The ribonuclease VapC, a bacterial protein, posed a problem of mixed chemistry. At the site in question, aliphatic side chains lay among histidines and charges of both signs, so a binder had to cover nonpolar surface while accommodating groups that are costly to strip of water. All structures here were computed, and the effects on binding are estimates from them that no experiment has tested.

Target sequence: MGALVDVNVLVALMHARHVHSARAVRWLAGHDEPGAIAVCRVSQMGALRILTHPSAMKEEVKSASEFWDGWQRLIEDDRFALVGEPAGLESAWRTLTAALPKGKPAETDCYLAAFAIAGKHSLVSFDQGLRRFAGLELVTPL

Starting minibinder, 80 residues: SDDEEKIEAIIKEFSSLDLSDDEITEEQEKALFWFMDEVDKRIDKGIPVSEEEIALLRRLAVGFGDPIKFRAEQVLDRLQ

Structure prediction before any mutation:
């Protein structure tokens, strides 16, 4: 299955001045196969939220139109595929959220981990905290 | 200074609370972004960042969603 990108990798691929842009681009350059890189709606939504947020991006903030132009350029690369929710996602998600301490919401992290587990993807992320999710194959761009 | 007192107040407020994005006010969110920006400025100037400031950044990076998580991670990366 393709490698599923976390929000932070997707942002790094879409934002040239991101501190990890070079790492993300180098990781991407190692993939040549169509559909090798999976993106789900949750990661797309996260990238939209960050890249259009003035406090997060300051002078680098994008308009919605600029975000969608960048998204269009990304998906025109046939290595990327927008993927739907796999069978078994909700079951995996329930299991991961049940293991979290009360009052510590990690909904997006749990969702993406569950998506990767159920869909048999590796999850690609800069966030080492994702190692806490049992059954997850985490890949960190070098 | 006035900025140092504000940072201390933010640390006190957010260190004792069990917080998430869904549980903070717009005013609290603005304060957190201001805090992260001020730590960025201290790094630029070579001013030491306290253990308490680092602890709050780690809580923001682990316990919150984006875009707060994104900013906290950026600042933490600069401290390594």
């Amino acid at each position: 299955m393709g490698a599923l990108v976390d929000v932070n990798v997707l942002v790094a691929l879409m934002h040239a001045r991101h501190v990890h842009s070079a790492r993300a681009v180098r990781w991407l350059a190692g993939h040549d196969e169509p559909g090798a890189i999976a993106v789900c709606r949750v990661s797309q939504m996260g990238a939209l939220r960050i890249l259009t947020h003035p406090s997060a991006m300051k002078e680098e903030v994008k308009s919605a139109s600029e975000f969608w132009d960048g998204w269009q350029r990304l998906i025109e690369d046939d290595r990327f595929a927008l993927v739907g929710e796999p069978a078994g996602l909700e079951s995996a998600w329930r299991t991961l959220t049940a293991a979290l301490p009360k009052g510590k919401p990690a909904e997006t992290d749990c969702y993406l981990a569950a998506f990767a587990i159920a869909g048999k993807h590796s999850l690609v992320s800069f966030d080492q905290g994702l190692r806490r999710f049992a059954g997850l194959e985490l890949v960190t761009p070098l | 200074s006035d900025d140092e007192e504000k940072i201390e107040a933010i640390i006190k407020e957010f260190s004792s609370l069990d917080l998430s994005d869904d549980e903070i006010t717009e005013e609290q969110e603005k304060a957190l972004f201001w805090f992260m920006d001020e730590v960025d400025k201290r790094i630029d100037k070579g001013i030491p960042v306290s253990e308490e400031e680092i602890a709050l950044l780690r809580r923001l990076a682990v316990g919150f969603g984006d875009p707060i998580k994104f900013r906290a991670e950026q600042v933490l990366d600069r401290l390594q």

The starting binder met the target through helix 4, part of helix 2 and the loop preceding helix 2. Each candidate was made by changing the incumbent, the best binder so far, and was judged against it.

The first candidate carried F33D/P67E. In binder helix 2, Phe33 had rested against target His53 and Ser55, while Pro67 in helix 4 had touched target Arg49 and His53. Probably, going by the prediction, the pair left the binder binding far less tightly. No reliable bound arrangement emerged. Placing carboxylates where nonpolar rings had packed may have carried a heavy desolvation cost, though neither change could be blamed alone.

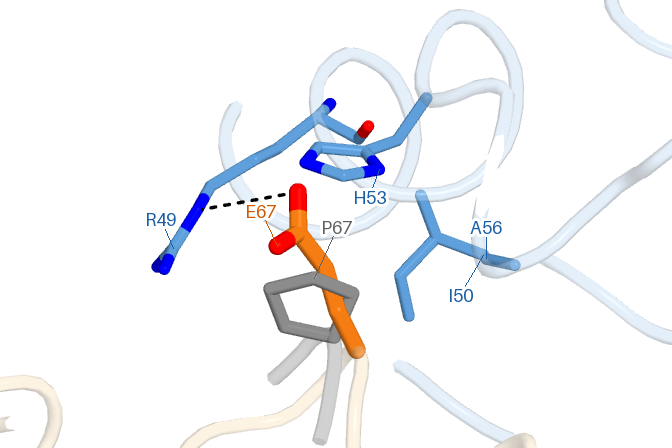
P67E beside target Arg49, Ile50, His53 and Ala56, with the old side chain gray, the new one orange and target residues blue. Throughout, dashed lines are the polar contacts of just the one model drawn; the text counts only contacts that most of the models share.

Next came E23Q/K69L. The binder's loop residue Glu23 had no lasting partner, and Lys69 in helix 4 had formed salt bridges with target Asp109 and Asp127. Provided both changes were present, the binder's hold was predicted to tighten, and this candidate became the incumbent. Gln23 now lay against target Pro105, while Leu69 made no persistent contact. Among other shifts, binder Phe70 reached target His15, and binder Glu73 was no longer near the like charge of target Asp127. Better packing and less repulsion may have outweighed the lost salt bridges, but the two changes were not tested apart.

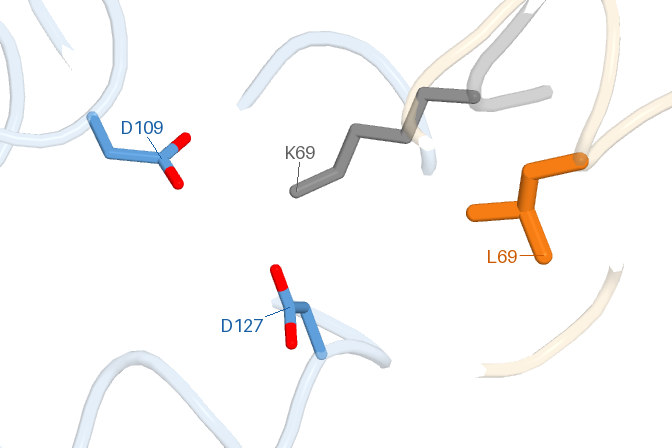
K69L with target Asp109 and Asp127.

E73F replaced a helix 4 glutamate that, in the incumbent, hydrogen-bonded to target His20. When it was introduced, predicted binding was greatly weakened. The model could not place the binder with confidence. A phenyl ring cannot stand in for that hydrogen bond, and it may also have been too bulky for the space.

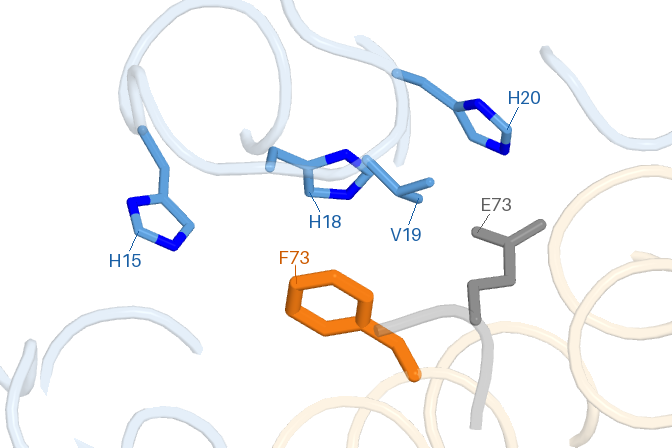
E73F near target His15, His18, Val19 and His20.

D66Y altered a helix 4 aspartate that had touched target Ile50 and made a backbone hydrogen bond with target Arg49. Upon this change, the complex was expected to form far less readily. With no dependable structure to inspect, crowding by the large ring and loss of the negative charge both remained plausible causes.

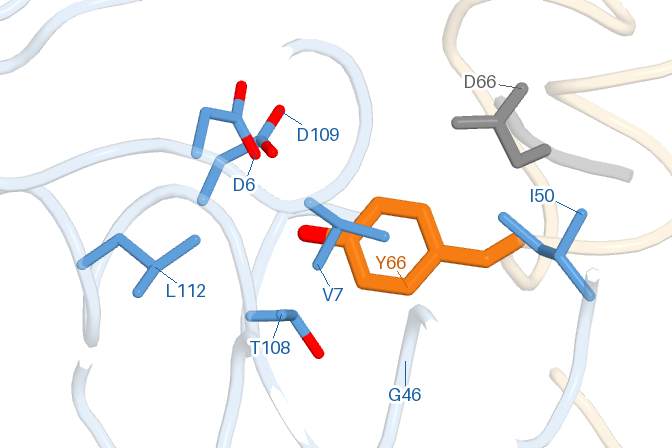
D66Y among target residues including Val7, Ile50, Thr108 and Asp109.

Q23H/R71L changed the loop glutamine lying on target Pro105, together with a helix 4 arginine that packed against target Ala56 and Lys58 despite sharing the lysine's charge. There was reason to expect that the pair made binding much weaker. No convincing pose was found. Any relief from repulsion apparently failed to repay what was lost, although either change could have been responsible.

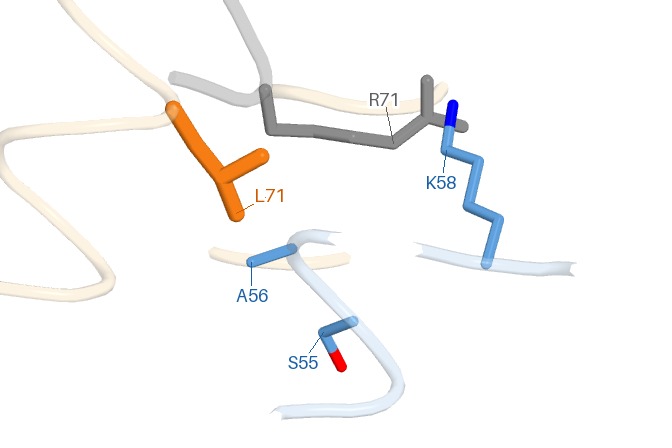
R71L alongside target Ser55, Ala56 and Lys58.

I24E put an acid in place of a loop isoleucine that had no regular contact with the target. The computed verdict was an improvement on the incumbent, and the change was carried forward. Glu24 found no steady partner either, but nearby binder Asp21 gained hydrogen bonds to the backbone of target Glu107 and Thr108, at the price of approaching the Glu107 charge. The benefit was perhaps indirect, through a loop conformation that presented Asp21 better.

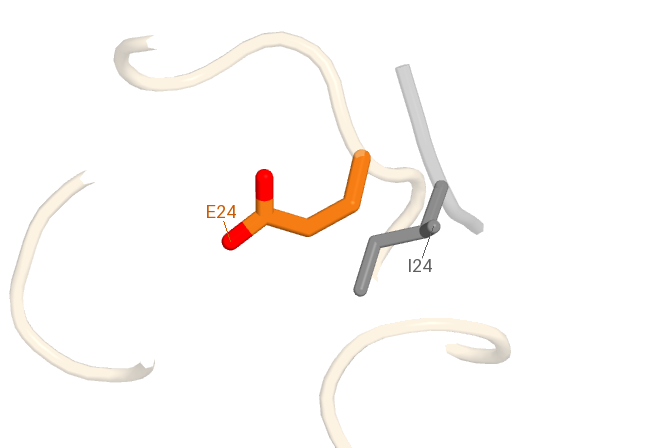
I24E in the binder, with no target residue near enough to draw.

F70P targeted the helix 4 phenylalanine that nestled among target Val11, His15, His18, Ile50, Ala56 and Met57. In all probability, by the modelling, it left the binder gripping far less tightly. The complex could no longer be modelled confidently. Proline removed a broad nonpolar contact and, lacking an amide hydrogen, may also have distorted the helix.

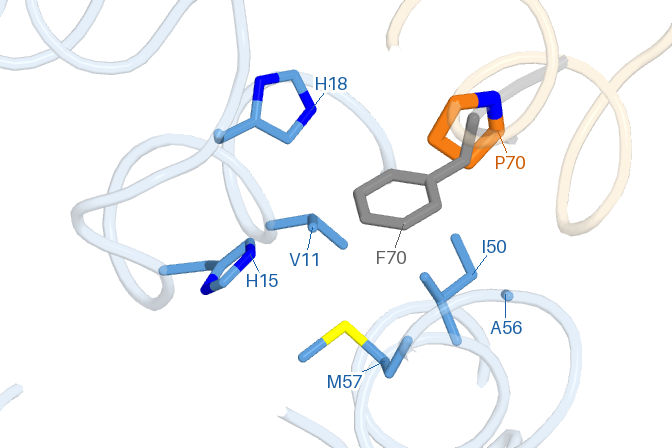
F70P laid onto the earlier design's pose, with target Val11, His15, His18, Ile50, Ala56 and Met57.

D21E lengthened the loop aspartate that touched target Ala106 and Thr108, bonded to the backbone of Glu107 and Thr108, and sat near the acids Glu107 and Asp109. With this change present, the predicted hold stayed about the same, and the incumbent was retained. Glu21 kept only the unfavorable proximity to target Asp109. The contacts did not explain why losing the hydrogen bonds cost so little, which cast doubt on them as the source of the gain from I24E.

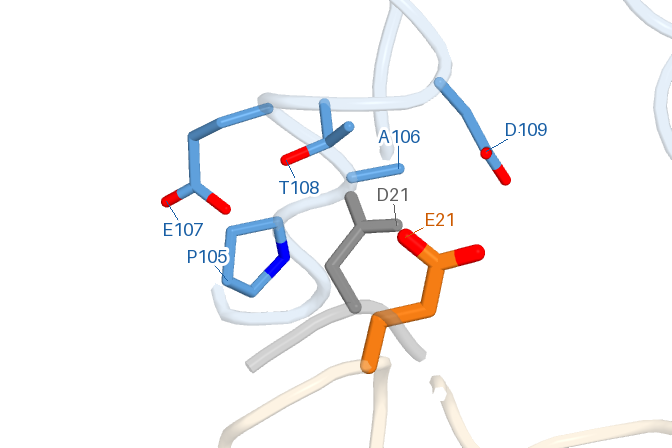
D21E beside the target stretch from Pro105 to Asp109.

D77Y exchanged a helix 4 aspartate that leaned on target Val19. When it was brought into the incumbent, modelled binding was weakened. Tyr77 still touched that valine, but the hydrogen bond from binder Glu73 to target His20 disappeared. The ring may have disturbed this polar edge without reaching any new partner.

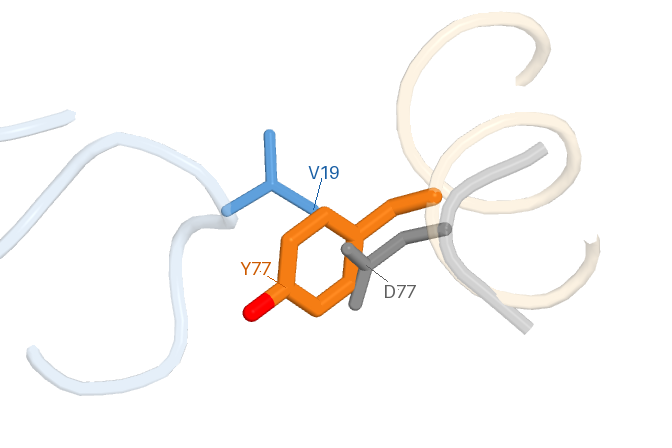
D77Y next to target Val19.

F33Q changed only the helix 2 phenylalanine that rested on target His53 and Ser55. Upon this substitution, the complex was predicted to form much less readily. No trustworthy placement resulted. Since even a neutral polar side chain fared badly, the aromatic surface itself was probably needed, a reading consistent with the earlier candidate containing F33D.

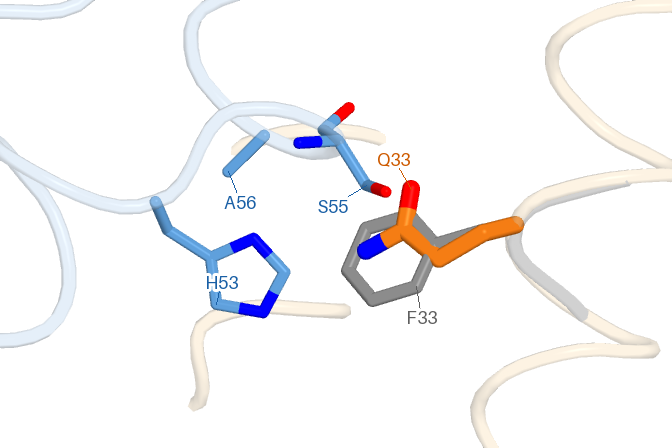
F33Q superposed on the earlier design's pose, with target His53, Ser55 and Ala56.

D77V returned to the binder aspartate beside target Val19, this time with a small branched hydrocarbon. There were grounds to expect weaker binding. Val77 preserved the contact, while binder Asp21 lost its hydrogen bonds to the target backbone. Tyrosine and valine had both kept the packing and both fallen short, suggesting that the aspartate's charge or polarity mattered here.

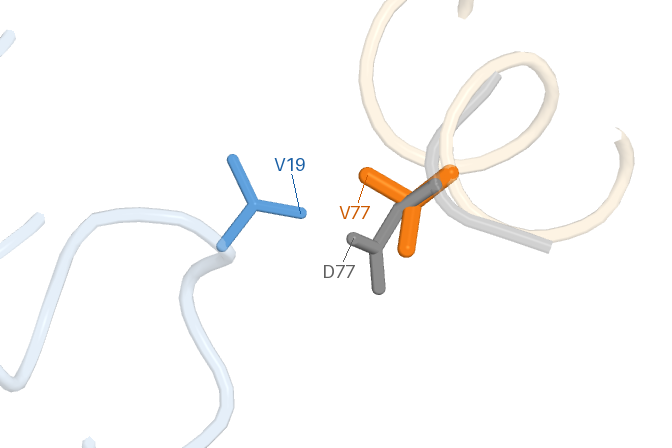
D77V with target Val19.

P67L replaced the helix 4 proline that lay against target Arg49 and His53. It went down as a predicted improvement and became the new incumbent. Leu67 kept both partners and added target Ile50, while binder Asp66 gave up its packing on that isoleucine and its backbone hydrogen bond with target Arg49. A longer aliphatic side chain probably covered this nonpolar patch better, something the glutamate in the first candidate would have been poorly suited to do.

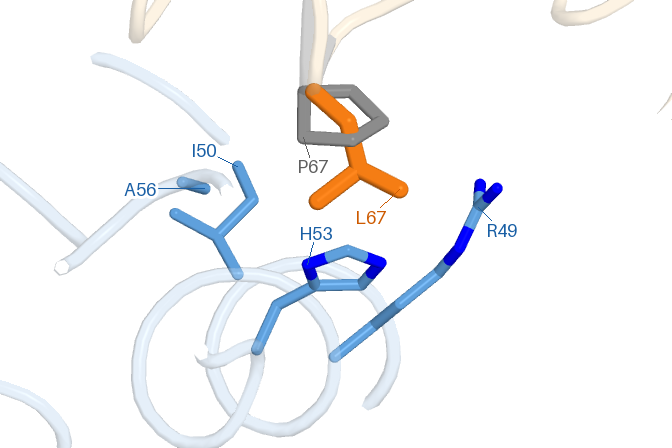
P67L amid target Arg49, Ile50, His53 and Ala56.

D66N swapped an acid for its amide at a binder position that by now only grazed target Val7, Asn8 and Ile50. The likely result, as computed, was a binder that bound less tightly. Asn66 settled against target Val7. Because the size hardly changed, the lost charge was the natural suspect, and the tyrosine tried earlier had lacked that charge too.

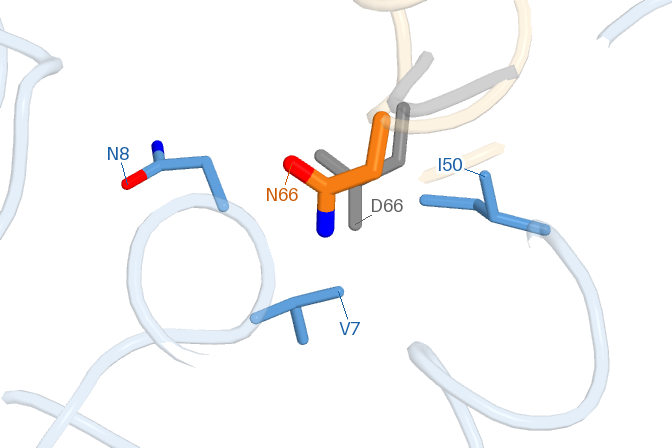
D66N near target Val7, Asn8 and Ile50.

Q28D/L32G changed two helix 2 residues, neither in sustained contact with the target. As long as both were present, the hold was expected to loosen. The new residues also stayed off the interface. Binder Asp66 gained a salt bridge with target Arg49 and packing on Ile50, but binder Asp21 and Gln23 slipped off target Ala106 and Pro105, respectively. Aspartate and especially glycine are poor helix formers, so either or both may have unsettled helix 2 and the adjoining loop.

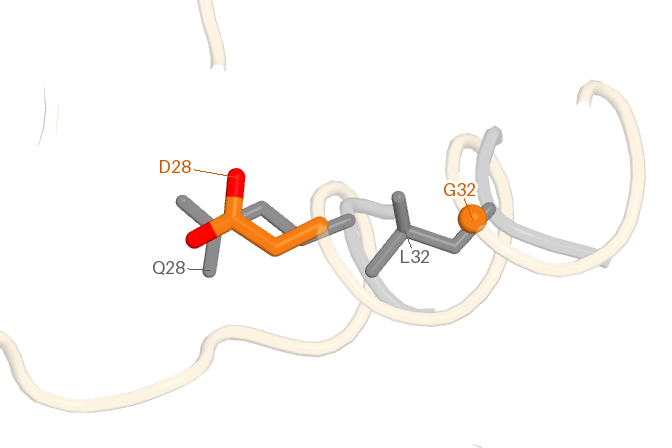
Q28D/L32G in the binder, with no target residue within drawing range.

A55S added a hydroxyl to an alanine in binder helix 3 that had no stable target contact. When it was introduced, predicted binding was left essentially unchanged, and the incumbent stood. The serine did not engage the target either. Binder Asp21 picked up packing on target Glu107, and binder Asp66 on target Ile50, evidently to little effect.

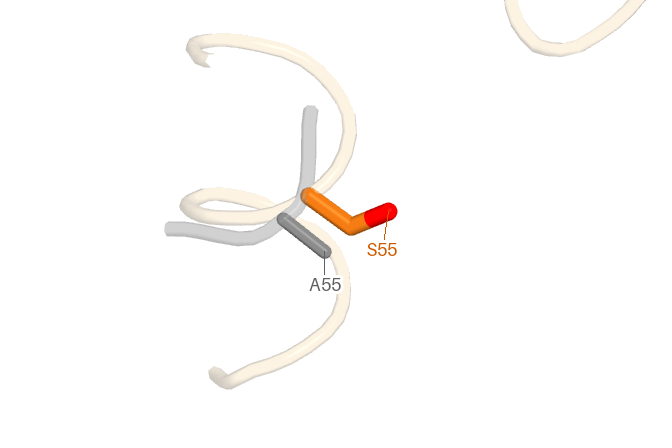
A55S, with no target residue close enough to appear.

A31K placed a lysine at a helix 2 alanine that lacked any consistent target partner. Upon this change, the complex was computed to form about as readily as before, so it was not adopted. Lys31 made no lasting contact and presumably kept its charge in solvent.

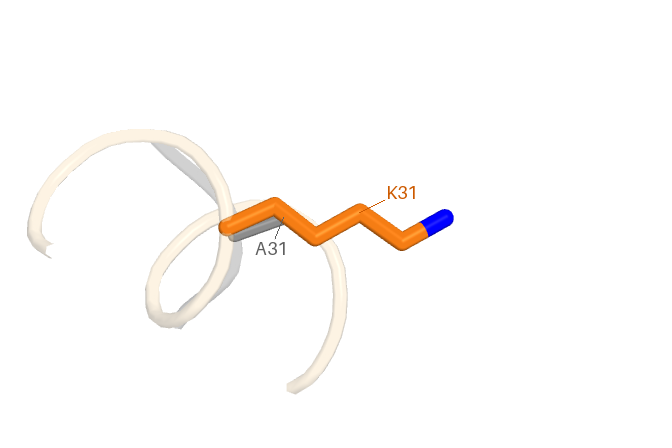
A31K, with no target residue near enough to show.

The best design overall was therefore the incumbent established by P67L, carrying E23Q/I24E/P67L/K69L. It was predicted to bind far better than the starting design, and its interface was modelled with confidence.

Final sequence: SDDEEKIEAIIKEFSSLDLSDDQETEEQEKALFWFMDEVDKRIDKGIPVSEEEIALLRRLAVGFGDLILFRAEQVLDRLQ

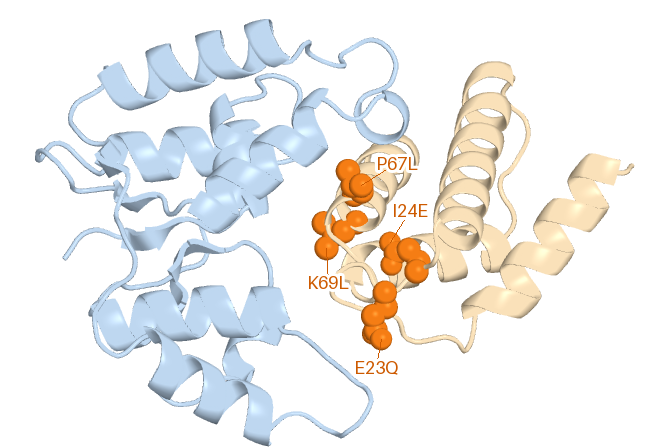
The whole final complex, with the target pale blue, the binder pale orange and the side chains that differ from the start as orange spheres.

Taken together, the predictions favored a nonpolar center on the binder: aromatic Phe70 in the target patch around Val11, Ile50 and Met57, aromatic Phe33 against target His53, Ser55 and Ala56, and aliphatic Leu67 across target Arg49, Ile50 and His53. Around that center they favored acids at binder positions 66, 73 and 77, with Glu73 hydrogen-bonded to target His20. Binder Gln23, Leu69 and Arg71 belonged to the preferred design but were only ever changed in pairs, and Glu24 seemed to help indirectly. Salt bridges from binder Asp18, Asp22 and Asp37 to target Lys104, Arg49 and Lys58, respectively, lined the final interface, though none was probed. The predictions argued against polar replacements for Phe33, proline in place of Phe70, uncharged substitutes for the acids at 66, 73 and 77 and, more tentatively, poor helix formers in helix 2 even where it did not touch the target.